The target was a Dabb family protein from Dyadobacter.

Target sequence: MFVHNVFFWLKEKDNEAAQQALLAGIKSLEAIESIESVYIGTPASTRRPVIDATYSFAEILVFADEAGHDVYQVHPLHKKFVEECAHLWEKVVIYDVEA

Starting nanobody, numbered sequentially along the chain: QVQLQESGGGLVQPGGSLRLSCAASGFTFSDHAMYWVRQAPEKGLEWVSTIAVIFKFIYYKDSVKGRFTVSRDNAKNTLYLQMNSLKPEDAAQYYCAKFRFDSVDYYGLDENNIYRGQGTQVTVSS

Here is the predicted structure of the unmutated complex.
Amino acid sequence: MFVHNVFFWLKEKDNEAAQQALLAGIKSLEAIESIESVYIGTPASTRRPVIDATYSFAEILVFADEAGHDVYQVHPLHKKFVEECAHLWEKVVIYDVEA
Amino acid sequence: QVQLQESGGGLVQPGGSLRLSCAASGFTFSDHAMYWVRQAPEKGLEWVSTIAVIFKFIYYKDSVKGRFTVSRDNAKNTLYLQMNSLKPEDAAQYYCAKFRFDSVDYYGLDENNIYRGQGTQVTVSS
């Protein structure tokens, strides 16, 4: 099992058009057939010094293996997402987990 | 070969208006998101506005929202920026831009990931 965890920070975190556009772009990736499970969200209400709640959106994608993730990375829908949405964020952090 | 040519810049007083145009060729214009970006002296590129195709959104940087309007005419391969209520901080070289995709795993954008023209200068002074 390969879990691709992506965290996005918007350049303008209170810009509603940017929020809606990035969320729509992230959701469009669900159509990529190698993805087994998708979880999309915002920071939860939990607060402790160790919790980073500064990101705008999180996307968690579950694949059967790394090969499924590699198919996702080169997929035309992923390329369209980057083309239209990448200018919206200032930072992306990725944690890839193998289980 | 992607070609972009901006025009319509000039000198205006604070509160004035300008309409920028961008003639595009060398790609299927209607299939691609287009951007307006700007650069003031000794500063980096700043994203001003986006008009998207696939996700059908329009984005404006907060500081120009309500004052600037992006539009496109796909029949004429032309992108526009109507700039109203211009302020001294809007003075910059303005470029229309198209994404230049080099890698599927690229999550940062900078001047190396866009095509742009020579730009058109906007000067705001009293």
């Amino acid at each position: 099992m390969f879990v691709h965890n992506v965290f996005f920070w918007l350049k303008e975190k209170d810009n509603e058009a940017a929020q809606q556009a990035l969320l729509a772009g992230i959701k469009s990736l669900e159509a990529i057939e190698s993805i087994e499970s998708v979880y999309i969200g915002t920071p939860a209400s939990t607060r402790r010094p160790v919790i980073d709640a500064t990101y705008s959106f999180a996307e968690i994608l579950v694949f059967a293996d790394e090969a499924g993730h590699d198919v996702y990375q080169v997929h035309p829908l992923h390329k369209k997402f980057v083309e239209e949405c990448a200018h919206l964020w200032e930072k992306v952090v990725i944690y890839d987990v193998e289980a | 070969q992607v070609q972009l040519q901006e025009s319509g810049g000039g000198l205006v007083q604070p509160g004035g208006s300008l309409r920028l145009s961008c003639a595009a060729s060398g790609f299927t214009f209607s299939d691609h998101a287009m951007y307006w970006v700007r650069q003031a002296p000794e500063k980096g590129l700043e994203w001003v506005s986006t008009i998207a195709v696939i996700f059908k959104f329009i984005y404006y940087k907060d500081s120009v929202k309500g004052r600037f309007t992006v539009s496109r005419d796909n029949a004429k391969n032309t992108l526009y920026l109507q700039m109203n209520s211009l302020k001294p901080e809007d003075a910059a070289q303005y470029y229309c831009a198209k994404f230049r995709f080099d890698s599927v795993d690229y999550y940062g954008l900078d001047e190396n990931n866009i095509y742009r023209g020579q730009g058109t200068q906007v000067t705001v002074s009293s």

All structures and outcomes described here are computed predictions that have not been verified by measurement.

## Variant 1: CDR2 positions 53 and 55

V53K/F55Y was predicted to impair binding severely relative to the starting design. The binder's Val53 and Phe55 had hydrogen-bonded through their backbones to target Glu84, and the Phe55 ring had rested against target Gly25, Ser28, Phe81, Glu84 and Cys85. The variant could not be placed reliably, so whether the added charge or the added hydroxyl was responsible remained open.

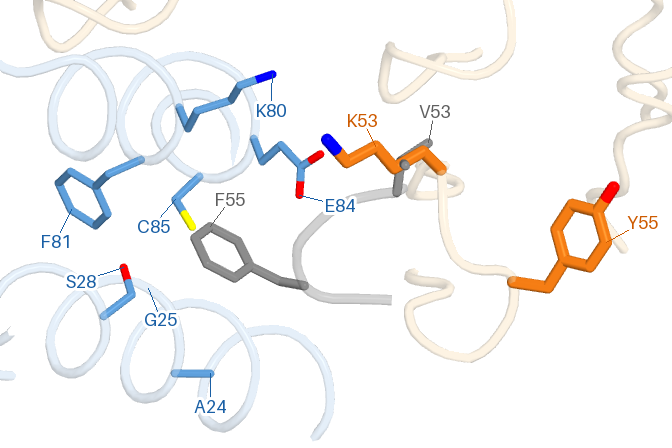
F55Y and V53K laid onto the earlier pose near target Ser28, Phe81 and Glu84, with old side chains gray, new ones orange and target residues blue. Throughout, dashed lines are the polar contacts of just the one model drawn; some don't hold up in repeat predictions, and the text doesn't count them.

## Variant 2: proline in CDR3

With V53I/F99P, predicted affinity fell. The binder's Ile53 kept the backbone hydrogen bond to target Glu84. In CDR3, Phe99 had covered target Val82 and Glu83, whereas proline reached only Glu83. The smaller side chain or its constrained backbone may have been costly, and the binder's Tyr59 also lost its hydrogen bond to target Glu12.

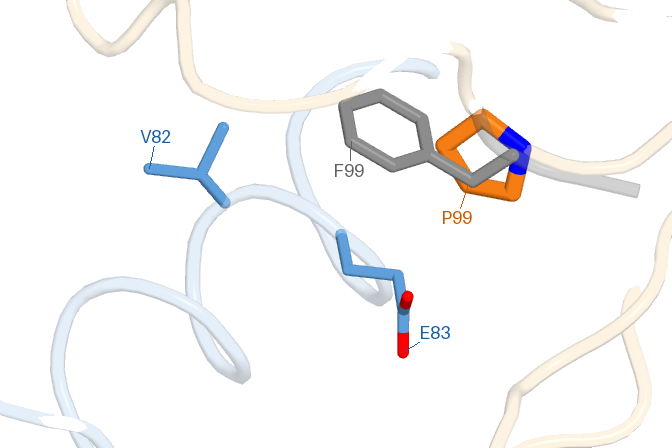
F99P beside target Val82 and Glu83.

## Variant 3: positions 57, 104 and 107

F57M/V104P/Y107L underperformed the starting design in silico. Phe57 in CDR2 had touched target Ala21, Glu84 and His87, but methionine found no lasting partner. Tyr107 in CDR3 had hydrogen-bonded to target His78 and Trp89 and lain against Trp89, Val92 and Ile94, whereas leucine only grazed Trp89. Binder position 104 made no stable contact in either form, leaving the lost aromatic rings as the likelier cause.

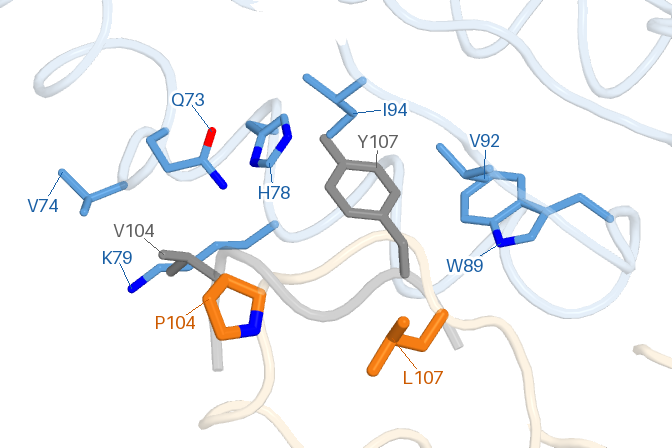
Y107L and V104P with target His78, Trp89, Val92 and Ile94.

## Variant 4: positions 52, 54 and 101

Predicted binding was reduced by A52S/I54L/F101L. In CDR2, Ser52 turned alanine's glancing contact with target Glu84 into a hydrogen bond, and Leu54 kept isoleucine's contacts with target Lys80 and Glu84. In CDR3, Leu101 stayed on target Lys79 and traded Val82 for Glu83. These contacts did not readily explain the decline.

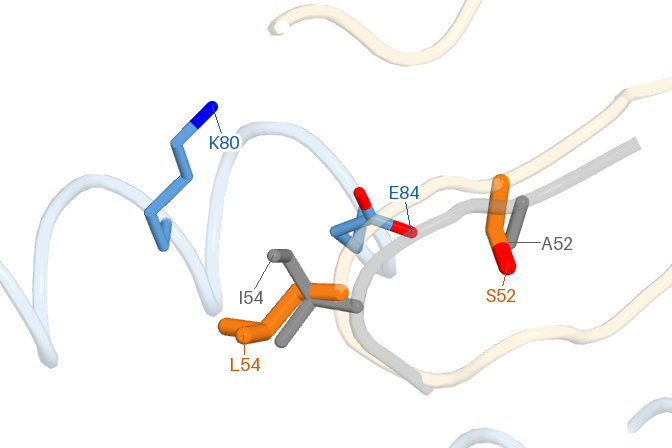
I54L and A52S beside target Lys80 and Glu84.

## Variant 5: positions 52 and 105

A52Y/D105L was predicted to diminish binding sharply, and no dependable complex emerged. The binder's Ala52 had only brushed target Glu84, while Asp105 in CDR3 had no regular partner. Since serine had fitted at position 52, tyrosine may have been too bulky, although an effect of leucine on the CDR3 loop could not be excluded.

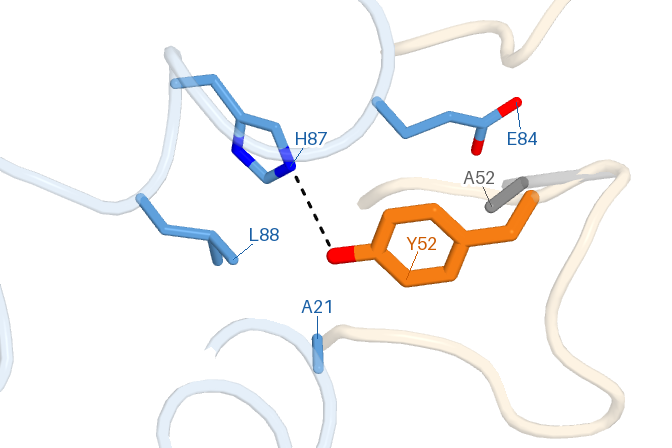
A52Y with target Ala21, Glu84, His87 and Leu88.

## Variant 6: polar side chains at 55 and 99

F55H/F99S lowered predicted affinity. The binder's His55 formed side-chain hydrogen bonds to target Ser28 and Glu84 but gave up phenylalanine's packing against Phe81 and Cys85. The binder's Ser99 kept target Glu83 and lost Val82. Polar groups must shed water before they pair, so the new bonds may not have repaid the lost nonpolar contact.

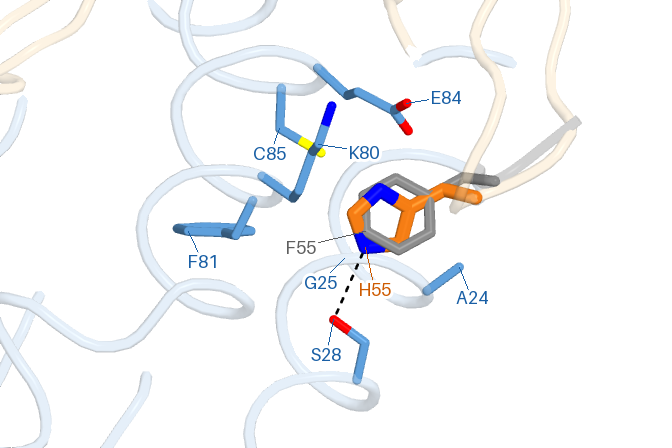
F55H among target Gly25, Ser28, Phe81, Glu84 and Cys85.

## Variant 7: the tyrosines at 35 and 107

Y35F/Y107R was predicted to boost binding, and both substitutions were carried forward. In CDR1, removing the hydroxyl of Tyr35 ended a hydrogen bond to the backbone of target Glu83, and Phe35 settled against target His87.

In CDR3, Arg107 retained only a light touch on target Trp89. The neighboring binder residue Tyr106 took over much of the former role of Tyr107, gaining a backbone hydrogen bond to target Trp89 and packing against Val92 and Ile94. That nonpolar patch thus kept an aromatic partner, which may explain the contrast with variant 3. Neither substitution was tested alone.

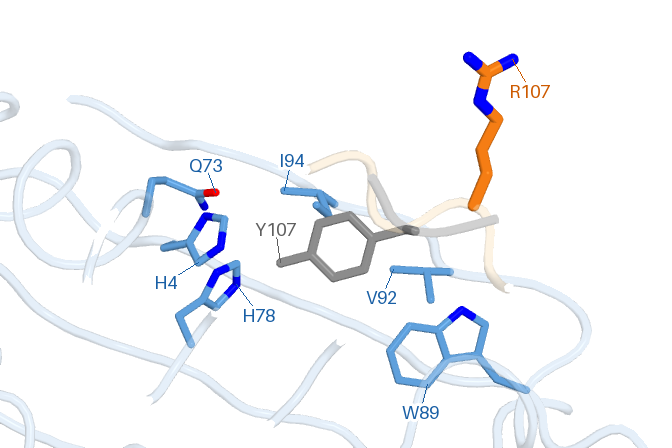
Y107R with target His78, Trp89, Val92 and Ile94.

## Variant 8: positions 52, 99 and 101

With A52S/F99M/F101L, predicted affinity rose above that of variant 7, making this the best design so far, with all three substitutions retained. The binder's Ser52 again hydrogen-bonded to target Glu84, a small hydroxyl being a natural partner for a carboxylate. In CDR3, Met99 kept target Glu83 but released Val82, and Leu101 met target Glu83 where phenylalanine had met Lys79.

These flexible side chains may suit the aliphatic stem of the glutamate. However, A52S and F101L had also appeared in variant 4, so the different outcome could reflect F99M, the retained Ile54 or the substitutions inherited from variant 7.

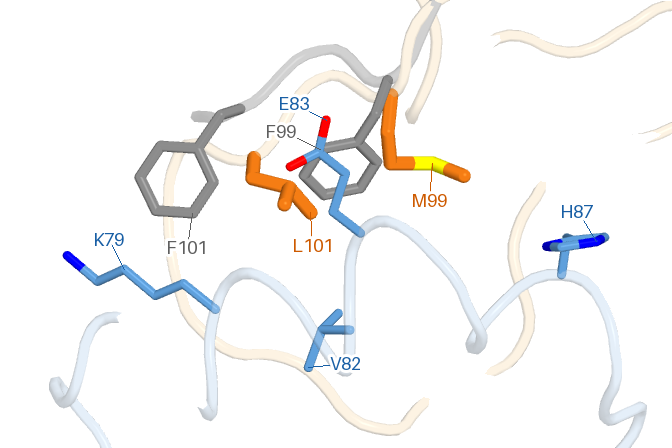
F99M and F101L beside target Lys79, Val82 and Glu83.

## Variant 9: a substitution in each CDR

F35K/I54Q/Y106V greatly underperformed the best design so far in silico and gave no trustworthy binding geometry. The binder's Phe35 had contacted target His87, and its Ile54 target Lys80 and Glu84. Its Tyr106 had hydrogen-bonded to target His78 while covering Trp89, Val92 and Ile94. Disturbing nonpolar packing across these sites plausibly cost too much.

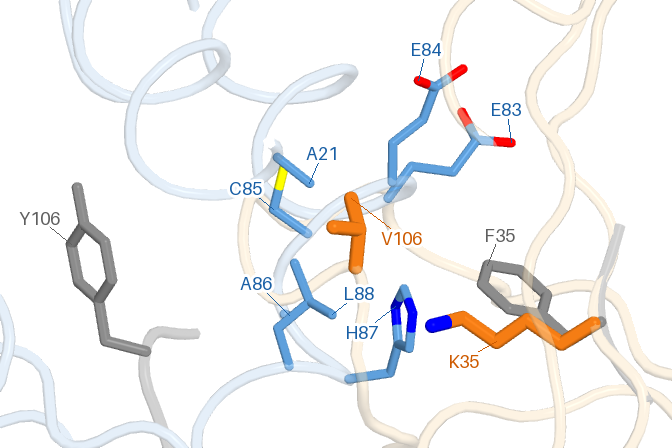
Y106V and F35K laid onto the earlier pose, with target Glu83, Glu84 and His87.

## Variant 10: positions 35, 53 and 104

Predicted affinity fell steeply with F35Y/V53S/V104Q. Beforehand, the binder's Phe35 had leaned on target His87, its Val53 backbone had bonded to target Glu84, and its Val104 had made no persistent contact. The variant's placement was too uncertain to show which change mattered.

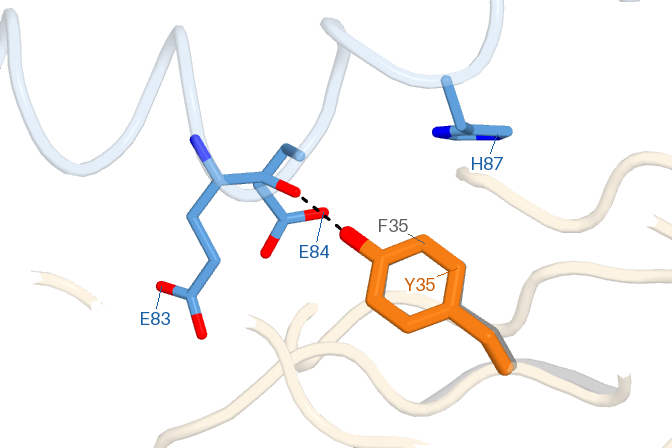
F35Y with target Glu83, Glu84 and His87.

## Variant 11: a hydroxyl and an isomer

F35Y/I54L was predicted to impair binding strongly. The binder's Tyr35 regained its hydrogen bond to the target's Glu83 backbone while still touching His87, and Leu54 preserved isoleucine's contacts. The losses lay nearby: binder Ala33 left target Glu84, and binder Phe55 lost its packing on target Phe81 and its backbone bond to Glu84. Even conservative substitutions appeared able to shift their neighbors.

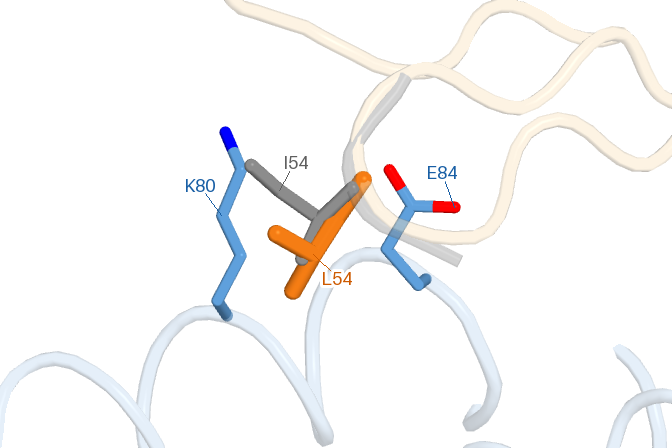
I54L beside target Lys80 and Glu84.

## Variant 12: positions 32, 53 and 106

H32K/V53K/Y106V reduced predicted binding drastically, leaving no credible pose. His32 in CDR1 had hydrogen-bonded to target Glu83, and the binder's Val53 backbone to target Glu84. Lysines near these glutamates might seem complementary, but any attraction was apparently insufficient. As in variant 9, valine also removed the binder's Tyr106 ring from target His78, Trp89, Val92 and Ile94.

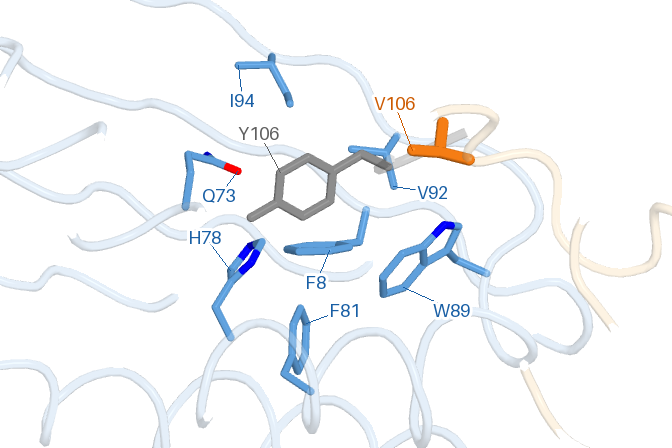
Y106V laid onto the earlier pose near target His78, Trp89, Val92 and Ile94.

## Variant 13: positions 35 and 99

F35Y/M99R brought a large fall in predicted affinity. The binder's Arg99 added target Val82 to methionine's contact with Glu83 but formed no salt bridge. Binder Tyr35 again bonded to the target's Glu83 backbone, and binder Phe55 again lost target Phe81 and its backbone bond to Glu84. Because these losses recurred without I54L, the shared F35Y became the likelier source.

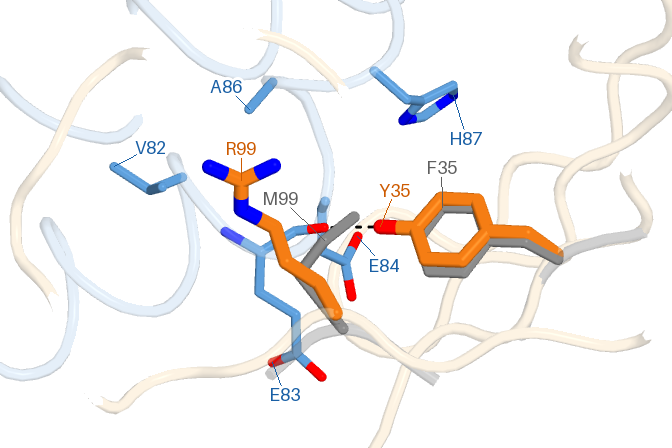
F35Y and M99R with target Val82, Glu83 and His87.

## Variant 14: positions 35, 54 and 101

F35Y/I54L/L101V was predicted to diminish binding greatly. The binder's Tyr35 and Leu54 behaved as in variant 11, and its Val101 reached target Lys79 and Val82 as well as Glu83. Binder Phe55, however, lost target Phe81, Cys85 and its backbone bond to Glu84. Broader contact in CDR3 seemingly could not offset a disturbed CDR2.

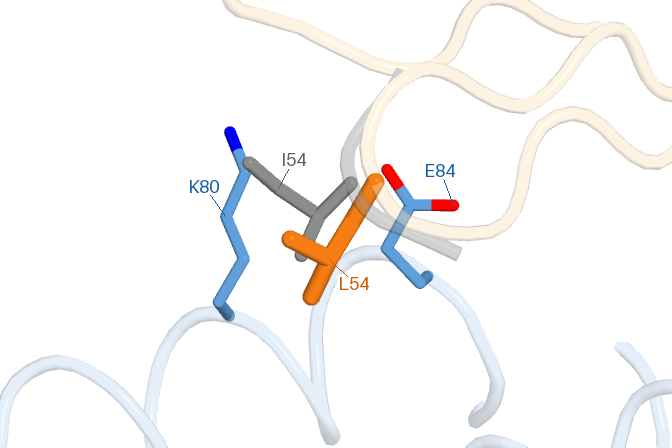
I54L with target Lys80 and Glu84.

## Variant 15: positions 35, 54 and 104

In silico, F35Y/I54L/V104Y underperformed by a wide margin. The binder's Tyr104 merely skimmed target Gln73 and His78, where valine had held no lasting contact. Its Tyr35 and Leu54 repeated their earlier interactions, and the losses at binder Ala33 and Phe55 seen in variant 11 returned, suggesting the same underlying problem.

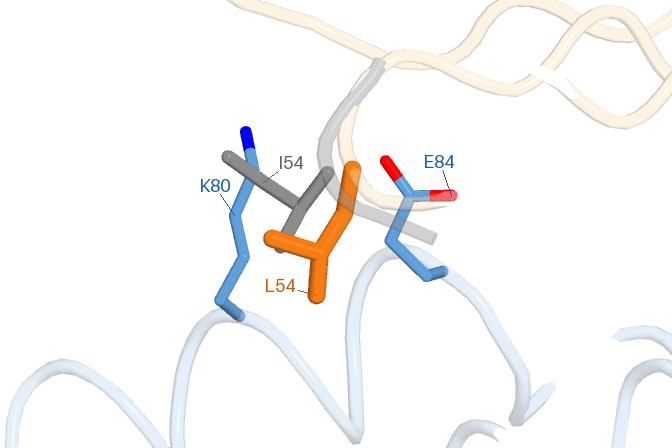
I54L next to target Lys80 and Glu84.

## Variant 16: positions 31, 50 and 107

Predicted binding was much reduced with D31S/T50S/R107I. Ser31 in CDR1 kept aspartate's backbone hydrogen bond to target Lys80, and Ser50 in CDR2 kept threonine's hydrogen bond and packing with target His87. The binder's Ile107 lightly touched target Ala86 and Trp89, where arginine by then had no stable partner. The contacts did not account for so large a decline.

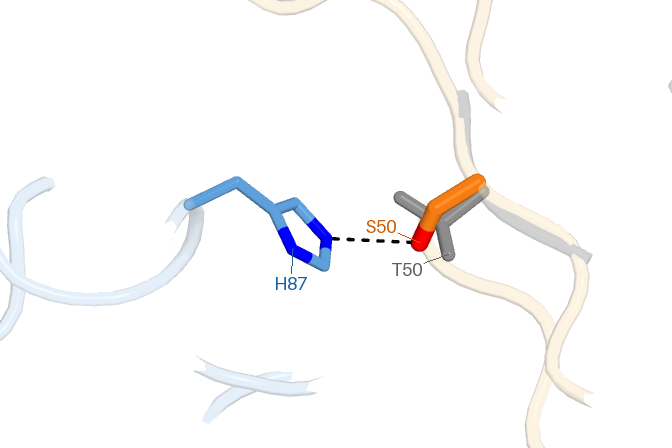
T50S beside target His87.

## Variant 17: positions 54, 99 and 106

I54L/M99L/Y106A was predicted to impair binding severely, and the complex could not be modelled with confidence. The binder's Ile54 had lain against target Lys80 and Glu84, and its Met99 against target Glu83. The leucines preserved nonpolar character, whereas alanine removed the ring that had spanned target His78, Trp89, Val92 and Ile94. Y106A was therefore a plausible, though unisolated, cause.

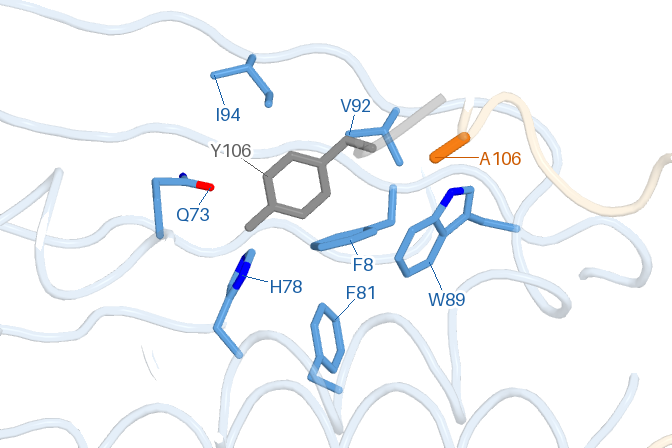
Y106A laid onto the earlier pose near target His78, Trp89, Val92 and Ile94.

## Variant 18: the CDR2 phenylalanines

With F55Q/F57V, predicted affinity fell sharply. The binder's Gln55 touched only target Ala24, abandoning the surface around Gly25, Ser28, Phe81 and Cys85. Its Val57 held none of phenylalanine's contacts with target Ala21, Glu84 and His87, and its Tyr59 lost the hydrogen bond to target Glu12. Large rings probably bridged these helical surfaces better than polar or short side chains could.

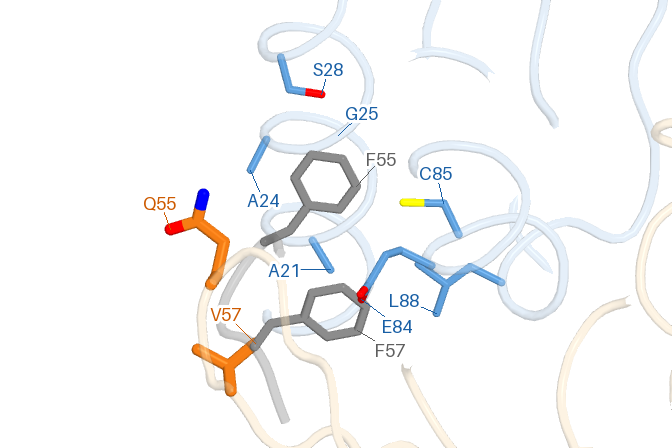
F55Q and F57V with target Ala21, Ala24, Gly25, Ser28 and Glu84.

## What the predictions favor

The best design overall was variant 8, carrying Y35F/A52S/F99M/F101L/Y107R. Its predicted binding was greatly improved over the start, and its interface was modelled with moderate confidence.

Final sequence: QVQLQESGGGLVQPGGSLRLSCAASGFTFSDHAMFWVRQAPEKGLEWVSTISVIFKFIYYKDSVKGRFTVSRDNAKNTLYLQMNSLKPEDAAQYYCAKMRLDSVDYRGLDENNIYRGQGTQVTVSS

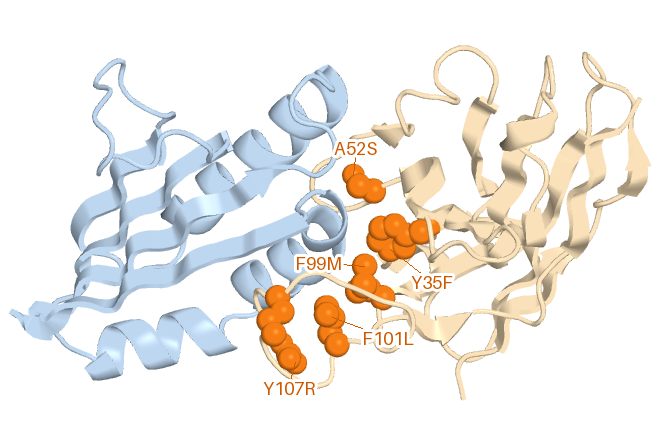
The whole final complex, with the target pale blue, the binder pale orange and side chains that differ from the start as orange spheres.

Because substitutions always came in groups, the preferences at single positions are inferences. The predictions favor aromatic side chains at the main packing sites: binder Phe55 against target Gly25, Ser28, Phe81 and Cys85, binder Phe57 against target Ala21, Glu84 and His87, and a CDR3 tyrosine, finally Tyr106, over target His78, Trp89, Val92 and Ile94.

Around target Glu84, they favor hydrogen bonds from the backbone of binder residues 53 to 55, with a small serine at 52, valine at 53 and isoleucine at 54. Target Glu83 is suited by a hydrogen bond from binder His32 and flexible nonpolar side chains at 99 and 101, and target His87 by binder Phe35 and Thr50. Binder residues Tyr59 to Asp62, never varied, supply polar contacts to target Glu12 and Asn15.

The predictions disfavor polar replacements for binder Phe55, a bulky residue at 52, lysine at 32, 35 or 53, and removal of the CDR3 tyrosine when no other ring takes its place. They also disfavor restoring Tyr35 in the final design, since its extra hydrogen bond repeatedly came with poorer seating of Phe55.